The target is dihydropteroate synthase from Acidobacteriota: MGVLNITPDSFSDGGNFLSRDHAVGHALQMLDDGADMLDIGGESTRPGAKVAQGGVPAEEELRRIMPVLEDIRRERPDALLSVDTYKAEVARTAVNAGAEIVNDVSALRWDAQMAQTAAELKCGVVLMHTRGKPEEWRSLPPSPDIIAEVKNELRQWSDDAIHAGIERQHIVVDPGFGFGKNFEGNYPLLADLHKLHELGFPLLTGTSRKSFIGRTLARNGKDAPPGERLYGTLAAVTASVLQGVHIVRVHDVKAAVDAVRIADEVLAAKNI

The starting design is a 77-residue minibinder: MSEEEFKGRPVQLEIYVGDRVFRLQAENAEELEELVRFFAALFNAPRYVARLDENGVLHVSLYTDEEFERLLRERRR

The two are predicted to dock like this:
Amino acid sequence: MGVLNITPDSFSDGGNFLSRDHAVGHALQMLDDGADMLDIGGESTRPGAKVAQGGVPAEEELRRIMPVLEDIRRERPDALLSVDTYKAEVARTAVNAGAEIVNDVSALRWDAQMAQTAAELKCGVVLMHTRGKPEEWRSLPPSPDIIAEVKNELRQWSDDAIHAGIERQHIVVDPGFGFGKNFEGNYPLLADLHKLHELGFPLLTGTSRKSFIGRTLARNGKDAPPGERLYGTLAAVTASVLQGVHIVRVHDVKAAVDAVRIADEVLAAKNI
Amino acid sequence: MSEEEFKGRPVQLEIYVGDRVFRLQAENAEELEELVRFFAALFNAPRYVARLDENGVLHVSLYTDEEFERLLRERRR
Repeated sequence: MGVLNITPDSFSDGGNFLSRDHAVGHALQMLDDGADMLDIGGESTRPGAKVAQGGVPAEEELRRIMPVLEDIRRERPDALLSVDTYKAEVARTAVNAGAEIVNDVSALRWDAQMAQTAAELKCGVVLMHTRGKPEEWRSLPPSPDIIAEVKNELRQWSDDAIHAGIERQHIVVDPGFGFGKNFEGNYPLLADLHKLHELGFPLLTGTSRKSFIGRTLARNGKDAPPGERLYGTLAAVTASVLQGVHIVRVHDVKAAVDAVRIADEVLAAKNI
Repeated sequence: MSEEEFKGRPVQLEIYVGDRVFRLQAENAEELEELVRFFAALFNAPRYVARLDENGVLHVSLYTDEEFERLLRERRR
């Protein structure tokens, strides 16, 4: 899964039409580099984002993503597209325009209409584990057993989705690296990812360029910036695949495809 | 060999939906079925043809009801 973020930081005010062409060109390059799918989002859900305060209005989110999504669909009719949103209106509009997956960092919990909307759309749904709310993440105490907390809450939230009318076979689960886990929670979660197979859903992980990698790679008391996290990202992607993860969400597609191909050879050798 | 570490044997899986191909690994038969069901549901393609190749890769082609009926008619010609 290649990440395509369409935010104000990705667009300058003086270059909006060039920024659209750059976003489409980047998306097409990710597909050419071997991305099996694209994840398109118009709002930041990183640690410290103000998501719970209403965030970006749905109209603005749609204005950012829809021209790019429609251009990608036109240029690559067979591309598998995911929309990264927690808003039911955005999900409905994007799926009606040809997105197949709704990737919701809230596991359908932040918009009261999202679960019913996803059930009506009969789309794929990624349920991501988020610990608390984005504004609370810095103050959350460490989890005594982050693997058990993630597994138990994802079980509950997948059950809630099914009771809302979402078909079980549409569900993918994501442990949500960097979403309220503190620095201390991310590596235990990475070490024990295989335990999430007990949920009985396909597994997706997003470790790419995450801040916990930047802290591990810190030099002279300074965390590595996102642009210096590539090798750490590839190590985390490889570790995820060796734990049996099915989908990896990455920014650096060509490099990640190479890492996944090596991990797949290692997994294949375990059969002999 | 730890039973917990080697409880299943990964199967290389290629799922075909039209011209799209998804390359995955499944640790066991239950996980394989969950992956196939996910893609079948995602594309509303409940009909399938499976083939195990000489390298141990499982190829699963998914079809809609309409596509599968067309395939059957074409094979009768």

The binder meets the target mainly through its first helix, its second strand and nearby loops. On the target side, Leu80, Ile101, Val172 and Pro202 offer nonpolar surface, joined by His170, His246 and the acidic Asp78 and Glu100. The site also takes in the target's last helix and tail, from Asp264 to Ile272. All structures and binding changes described here are computed predictions rather than laboratory observations.

## Step 1: Gln25

What does valine in place of Gln25 do on the binder's second strand?

Prediction: The design ranks far higher and becomes the running best. Glutamine hydrogen-bonds to the backbone of target Asp264 and rests against Leu267. Valine gives up that bond but nestles against Asp264, Leu267 and Ala268, suggesting that a compact nonpolar group suits this helix. Binder Pro10 and Gln12 also reach target Ala268, and Gln12 gains a hydrogen bond to target Glu265.

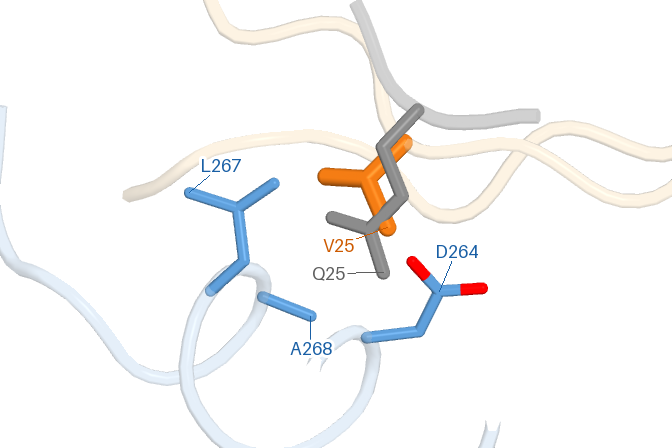
Valine (orange) in place of Gln25 (gray), with target Asp264, Leu267 and Ala268 in blue. Here and below, any dashes link polar atoms that lie close in one sampled model; the text follows the consensus of the predictions, so the two can differ.

## Step 2: Phe38

How does the binder's first helix fare with methionine in place of Phe38?

Prediction: It ranks far lower, so phenylalanine stays. The ring lies against target His170, Val172 and Pro202, whereas the methionine variant cannot be placed reliably on the target. A flexible chain is probably a poor substitute for that broad, rigid face.

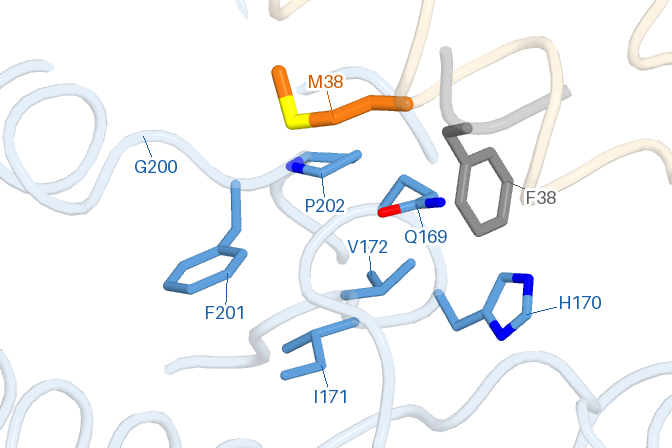
Methionine in place of Phe38, near target His170, Val172 and Pro202.

## Step 3: Val25

What happens with the smaller alanine in place of Val25?

Prediction: Predicted affinity decreases, and valine is kept. Alanine only grazes target His246 and Leu267, apparently too short to reproduce valine's fit against the helix. Binder Pro10, Gln12 and Glu27 each lose a contact with that helix too.

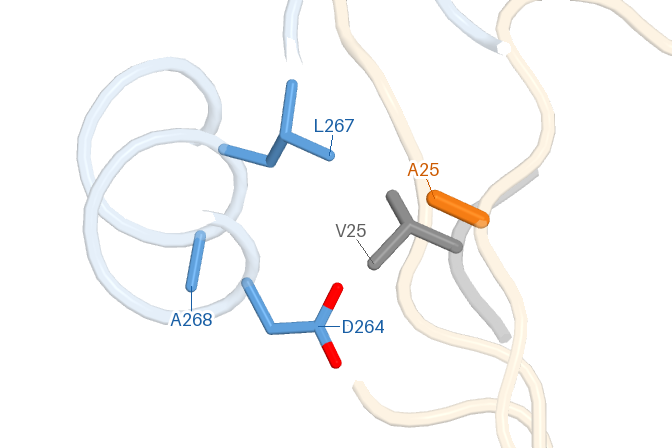
Alanine in place of Val25, beside target Asp264, Leu267 and Ala268.

## Step 4: Val25

And with isoleucine in place of Val25, one carbon larger?

Prediction: The ranking hardly moves, leaving valine in the running best. Isoleucine holds on to target Asp264 and Leu267 but not Ala268. Binder Gly8 gains a backbone hydrogen bond with target Ile272 while binder Gln12 and Glu27 lose contacts, so the changes may cancel.

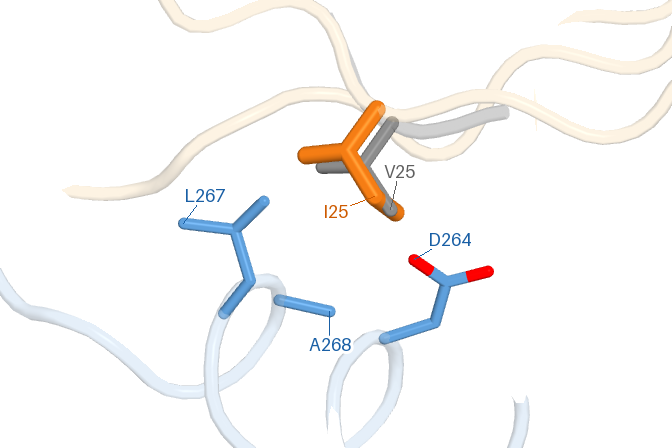
Isoleucine in place of Val25, beside target Asp264, Leu267 and Ala268.

## Step 5: Arg20 and Phe38

What follows from valine in place of Arg20, on the second strand, plus tryptophan in place of Phe38?

Prediction: The pair ranks far lower and is dropped. In the running best, Arg20 touches target Asp78 and hydrogen-bonds to its backbone, while Phe38 covers target His170, Val172 and Pro202. The variant has no dependable bound arrangement. A lost bond or an oversized ring could be responsible, but this step cannot separate them.

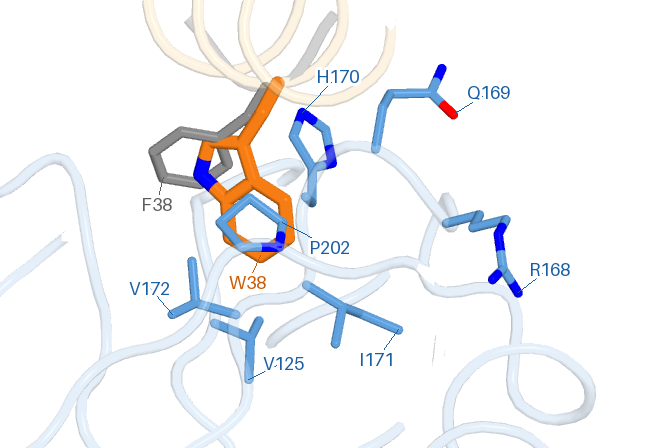
Tryptophan in place of Phe38, overlaid on the earlier design's pose near target His170, Val172 and Pro202.

## Step 6: Ala41

Serine in place of Ala41 adds a hydroxyl to the first helix. What is its effect?

Prediction: The edit is expected to reduce affinity, and alanine remains. Serine preserves the contact with target Gln169 and the backbone hydrogen bond to His170, and adds another bond to that histidine. These contacts do not explain the decline, though pulling water off a hydroxyl may cost more than the new bond repays.

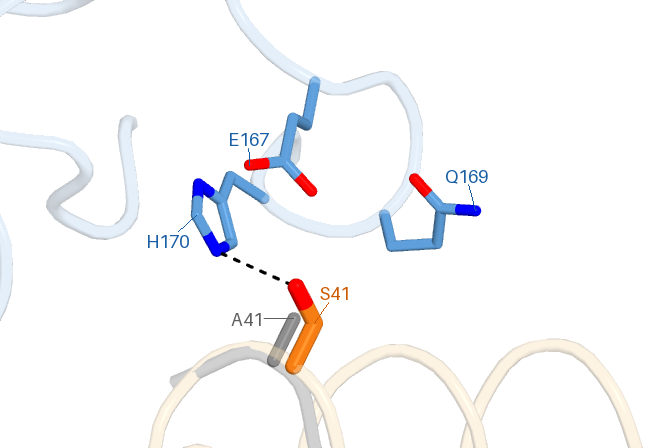
Serine in place of Ala41, with target Glu167, Gln169 and His170.

## Step 7: Gln12 and Asp19

How do arginine in place of Gln12, on the first strand, and lysine in place of Asp19, in a loop, perform together?

Prediction: The modelled interface improves, and both edits enter the running best. Arginine turns the hydrogen bond with target Glu265 into a salt bridge and still touches Ala268. Lysine lies against target Asp78, where aspartate put two negative charges close together. Better charge matching is a plausible reason, although neither edit can be credited alone.

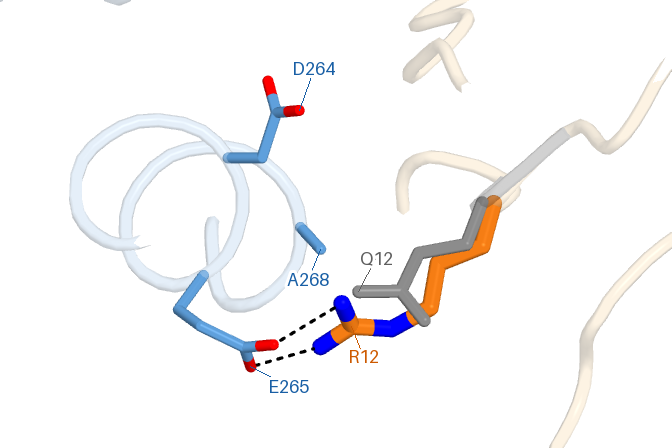
Arginine in place of Gln12, with target Asp264, Glu265 and Ala268.

## Step 8: Arg20

What does valine in place of Arg20 do by itself?

Prediction: Predicted affinity decreases sharply, so arginine is retained. Valine still touches target Asp78, but loses the hydrogen bond to its backbone and the salt bridge with target Glu100. Binder Leu24 and Leu35 also come away from target His246 and Pro202, respectively. Arginine's long polar reach seems to outweigh any repulsion from nearby target Arg73.

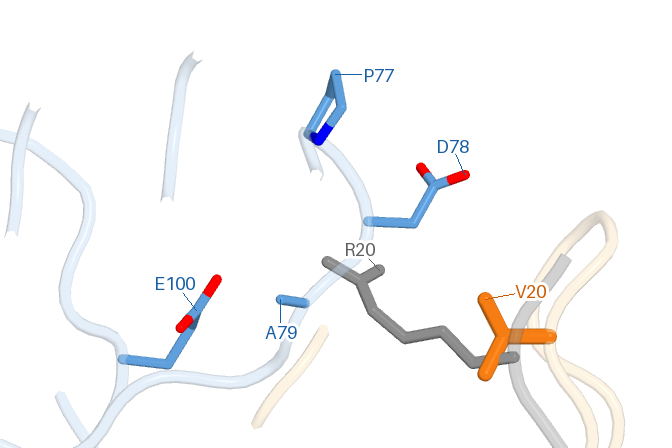
Valine in place of Arg20, near target Asp78 and Glu100.

## Step 9: Leu42 and Phe43

What about methionine in place of both Leu42 and Phe43 on the first helix?

Prediction: The modelled interface deteriorates, and neither edit is kept. Leu42 contacts target Leu80, Glu100 and Ile101, while its replacement shifts to Ile101, Gly124 and His170. Binder Met43 only brushes target Leu80, which phenylalanine sat against. Binder Ala41 loses its backbone bond to target His170, though binder Arg20 gains a bond to the backbone of target Asp36. Poorer coverage of target Leu80 may contribute to the result.

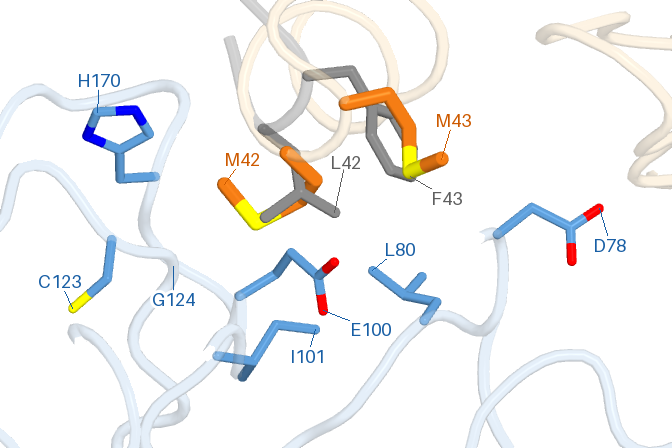
Methionine in place of Leu42 and Phe43, around target Leu80, Glu100, Ile101, Gly124 and His170.

## Step 10: Arg20

What comes of reversing a charge, with glutamate in place of Arg20?

Prediction: The variant ranks far below the running best and is set aside. Like valine, glutamate touches target Asp78 without arginine's hydrogen bond or its salt bridge to target Glu100. It also brings a negative charge close to Asp78, and binder Leu24, Glu27 and Leu35 lose contacts. Both replacements point to a preference for a positive hydrogen-bond donor here.

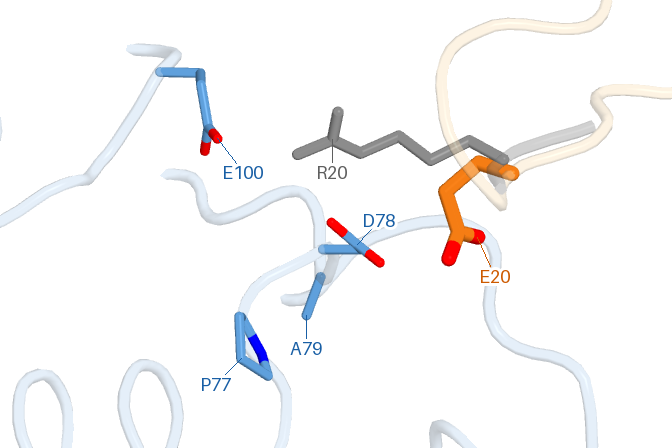
Glutamate in place of Arg20, near target Asp78 and Glu100.

## Step 11: Lys19

How does neutral asparagine in place of Lys19 compare?

Prediction: Predicted affinity is essentially unchanged, and lysine carries on. Asparagine hydrogen-bonds to target Asp78 where lysine leans against it, suggesting that this loop position does not require a positive charge.

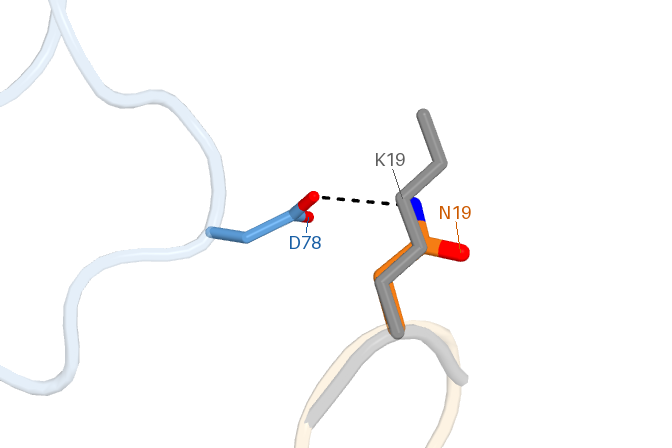
Asparagine in place of Lys19, next to target Asp78.

## Step 12: Pro10 and Phe38

What is the result of alanine in place of Pro10, in a loop, combined with methionine in place of Phe38?

Prediction: This design ranks far lower, and both edits are discarded. Proline sits against target Ala268, Lys270 and Ile272, and phenylalanine against target His170, Val172 and Pro202. With both replaced, the binder's placement is too uncertain to read contacts. Methionine alone causes a similar fall in step 2, so alanine's share is unknown.

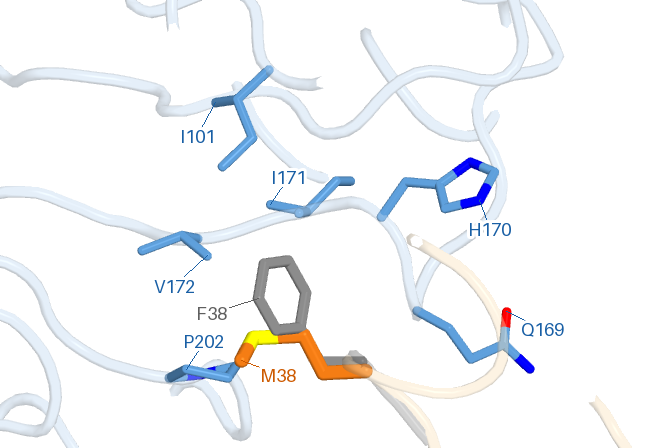
Methionine in place of Phe38, among target Ile101, His170, Val172 and Pro202.

## Step 13: Val25 and Arg37

Where do threonine in place of Val25 and lysine in place of Arg37, on the first helix, leave the design?

Prediction: It ranks about level, so the running best stands. Threonine keeps only target Leu267 from valine's contacts, and binder Glu27 loses touch with that leucine. Lysine meets target Gln169 just as arginine does. Threonine's valine-like shape and lysine's conserved charge may explain the tolerance.

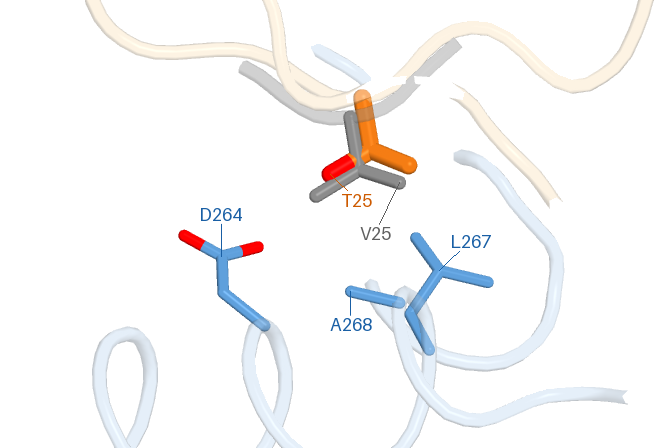
Threonine in place of Val25, beside target Asp264, Leu267 and Ala268.

## Step 14: Leu24

What does phenylalanine in place of Leu24 do on the second strand?

Prediction: The edit is expected to enhance affinity and joins the running best. Both side chains rest on target His246, so no new partner accounts for the gain. An aromatic ring may simply fit the flat histidine better.

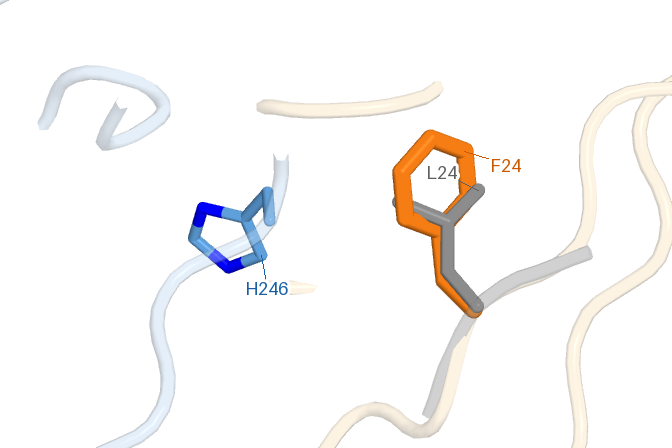
Phenylalanine in place of Leu24, next to target His246.

## Step 15: Val25

How does the same strand respond to tryptophan in place of Val25?

Prediction: The design ranks lower, and valine stays. Tryptophan keeps target Leu267 and Ala268 but trades Asp264 for Asn271. Binder Pro10 shifts from target Lys270 and Ile272 to Asn271, and binder Gly8 loses its backbone bond with target Ile272. The bulky ring appears to disturb the loop's hold on the target's tail.

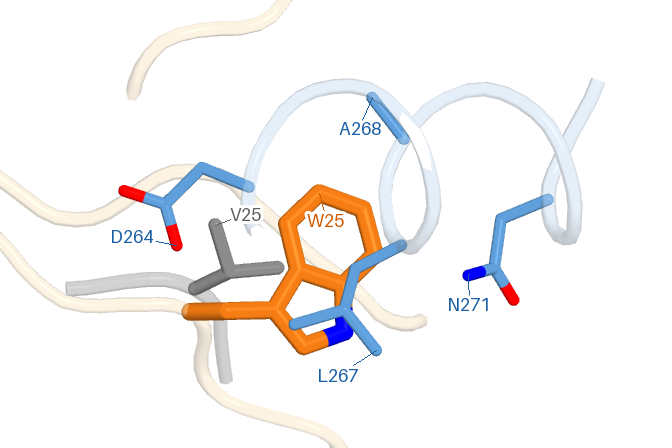
Tryptophan in place of Val25, with target Asp264, Leu267, Ala268 and Asn271.

## Step 16: Pro10 and Phe39

What happens with tyrosine in place of Pro10 and, on the first helix, serine in place of Phe39?

Prediction: The modelled interface deteriorates greatly, and the pair is rejected. Tyrosine touches target Leu267 and Lys270, giving up proline's contacts with Ala268 and Ile272. Binder Val25 loses target Ala268, and binder Glu27 loses its salt bridge to target Lys270. Phe39 only skims target Leu80 and serine makes no lasting contact, so the ring might matter more to the binder's own fold. Either edit could drive the drop.

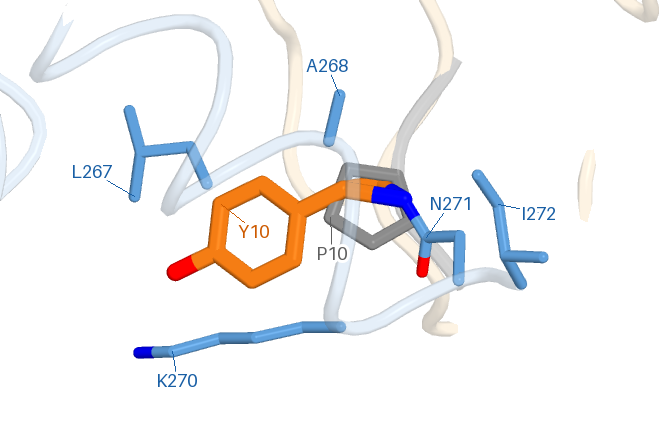
Tyrosine in place of Pro10, near target Leu267, Ala268, Lys270 and Ile272.

## The final design

The overall best ranks far above the start and carries arginine in place of Gln12, lysine in place of Asp19, phenylalanine in place of Leu24 and valine in place of Gln25. Its interface is predicted with confidence.

Its sequence is: MSEEEFKGRPVRLEIYVGKRVFRFVAENAEELEELVRFFAALFNAPRYVARLDENGVLHVSLYTDEEFERLLRERRR

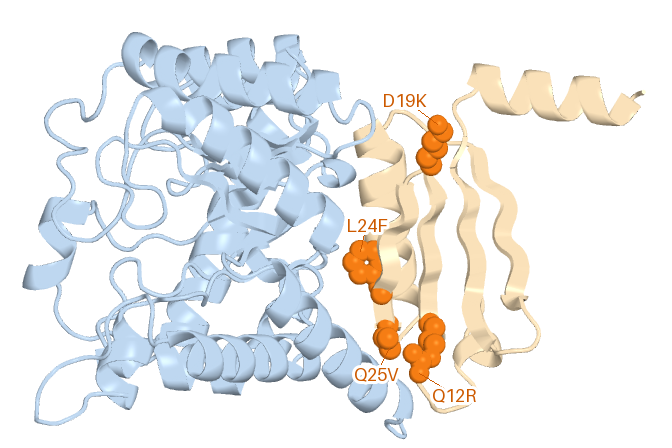
The final complex, with the target pale blue, the binder pale orange and the side chains that differ from the start as orange spheres.

## What this target wants

Against the target's last helix, the predictions favor a modestly sized side chain that branches close to the backbone at binder position 25. Valine fits, isoleucine is comparable, and so is threonine within a paired edit. Alanine, glutamine and tryptophan all rank lower.

On the binder's helix, they favor phenylalanine at 38 against target His170, Val172 and Pro202, and alanine over serine at 41. Binder Leu42 and Phe43 are preferred as a pair over methionines near target Leu80. On the neighbouring strand, an aromatic ring at binder position 24 suits target His246.

Near the target's acidic residues, the predictions strongly favor binder Arg20 over valine or glutamate. Its hydrogen bond to the backbone of target Asp78 persists in the final design, although the salt bridge to Glu100 does not. Binder Arg12, facing target Glu265, is favored together with lysine or asparagine at 19.

The changes to avoid, on these predictions, are acidic side chains beside target Asp78, flexible methionine at binder position 38, and bulk at 25 that may unsettle the contacts of binder Gly8 and Pro10 with the target's tail.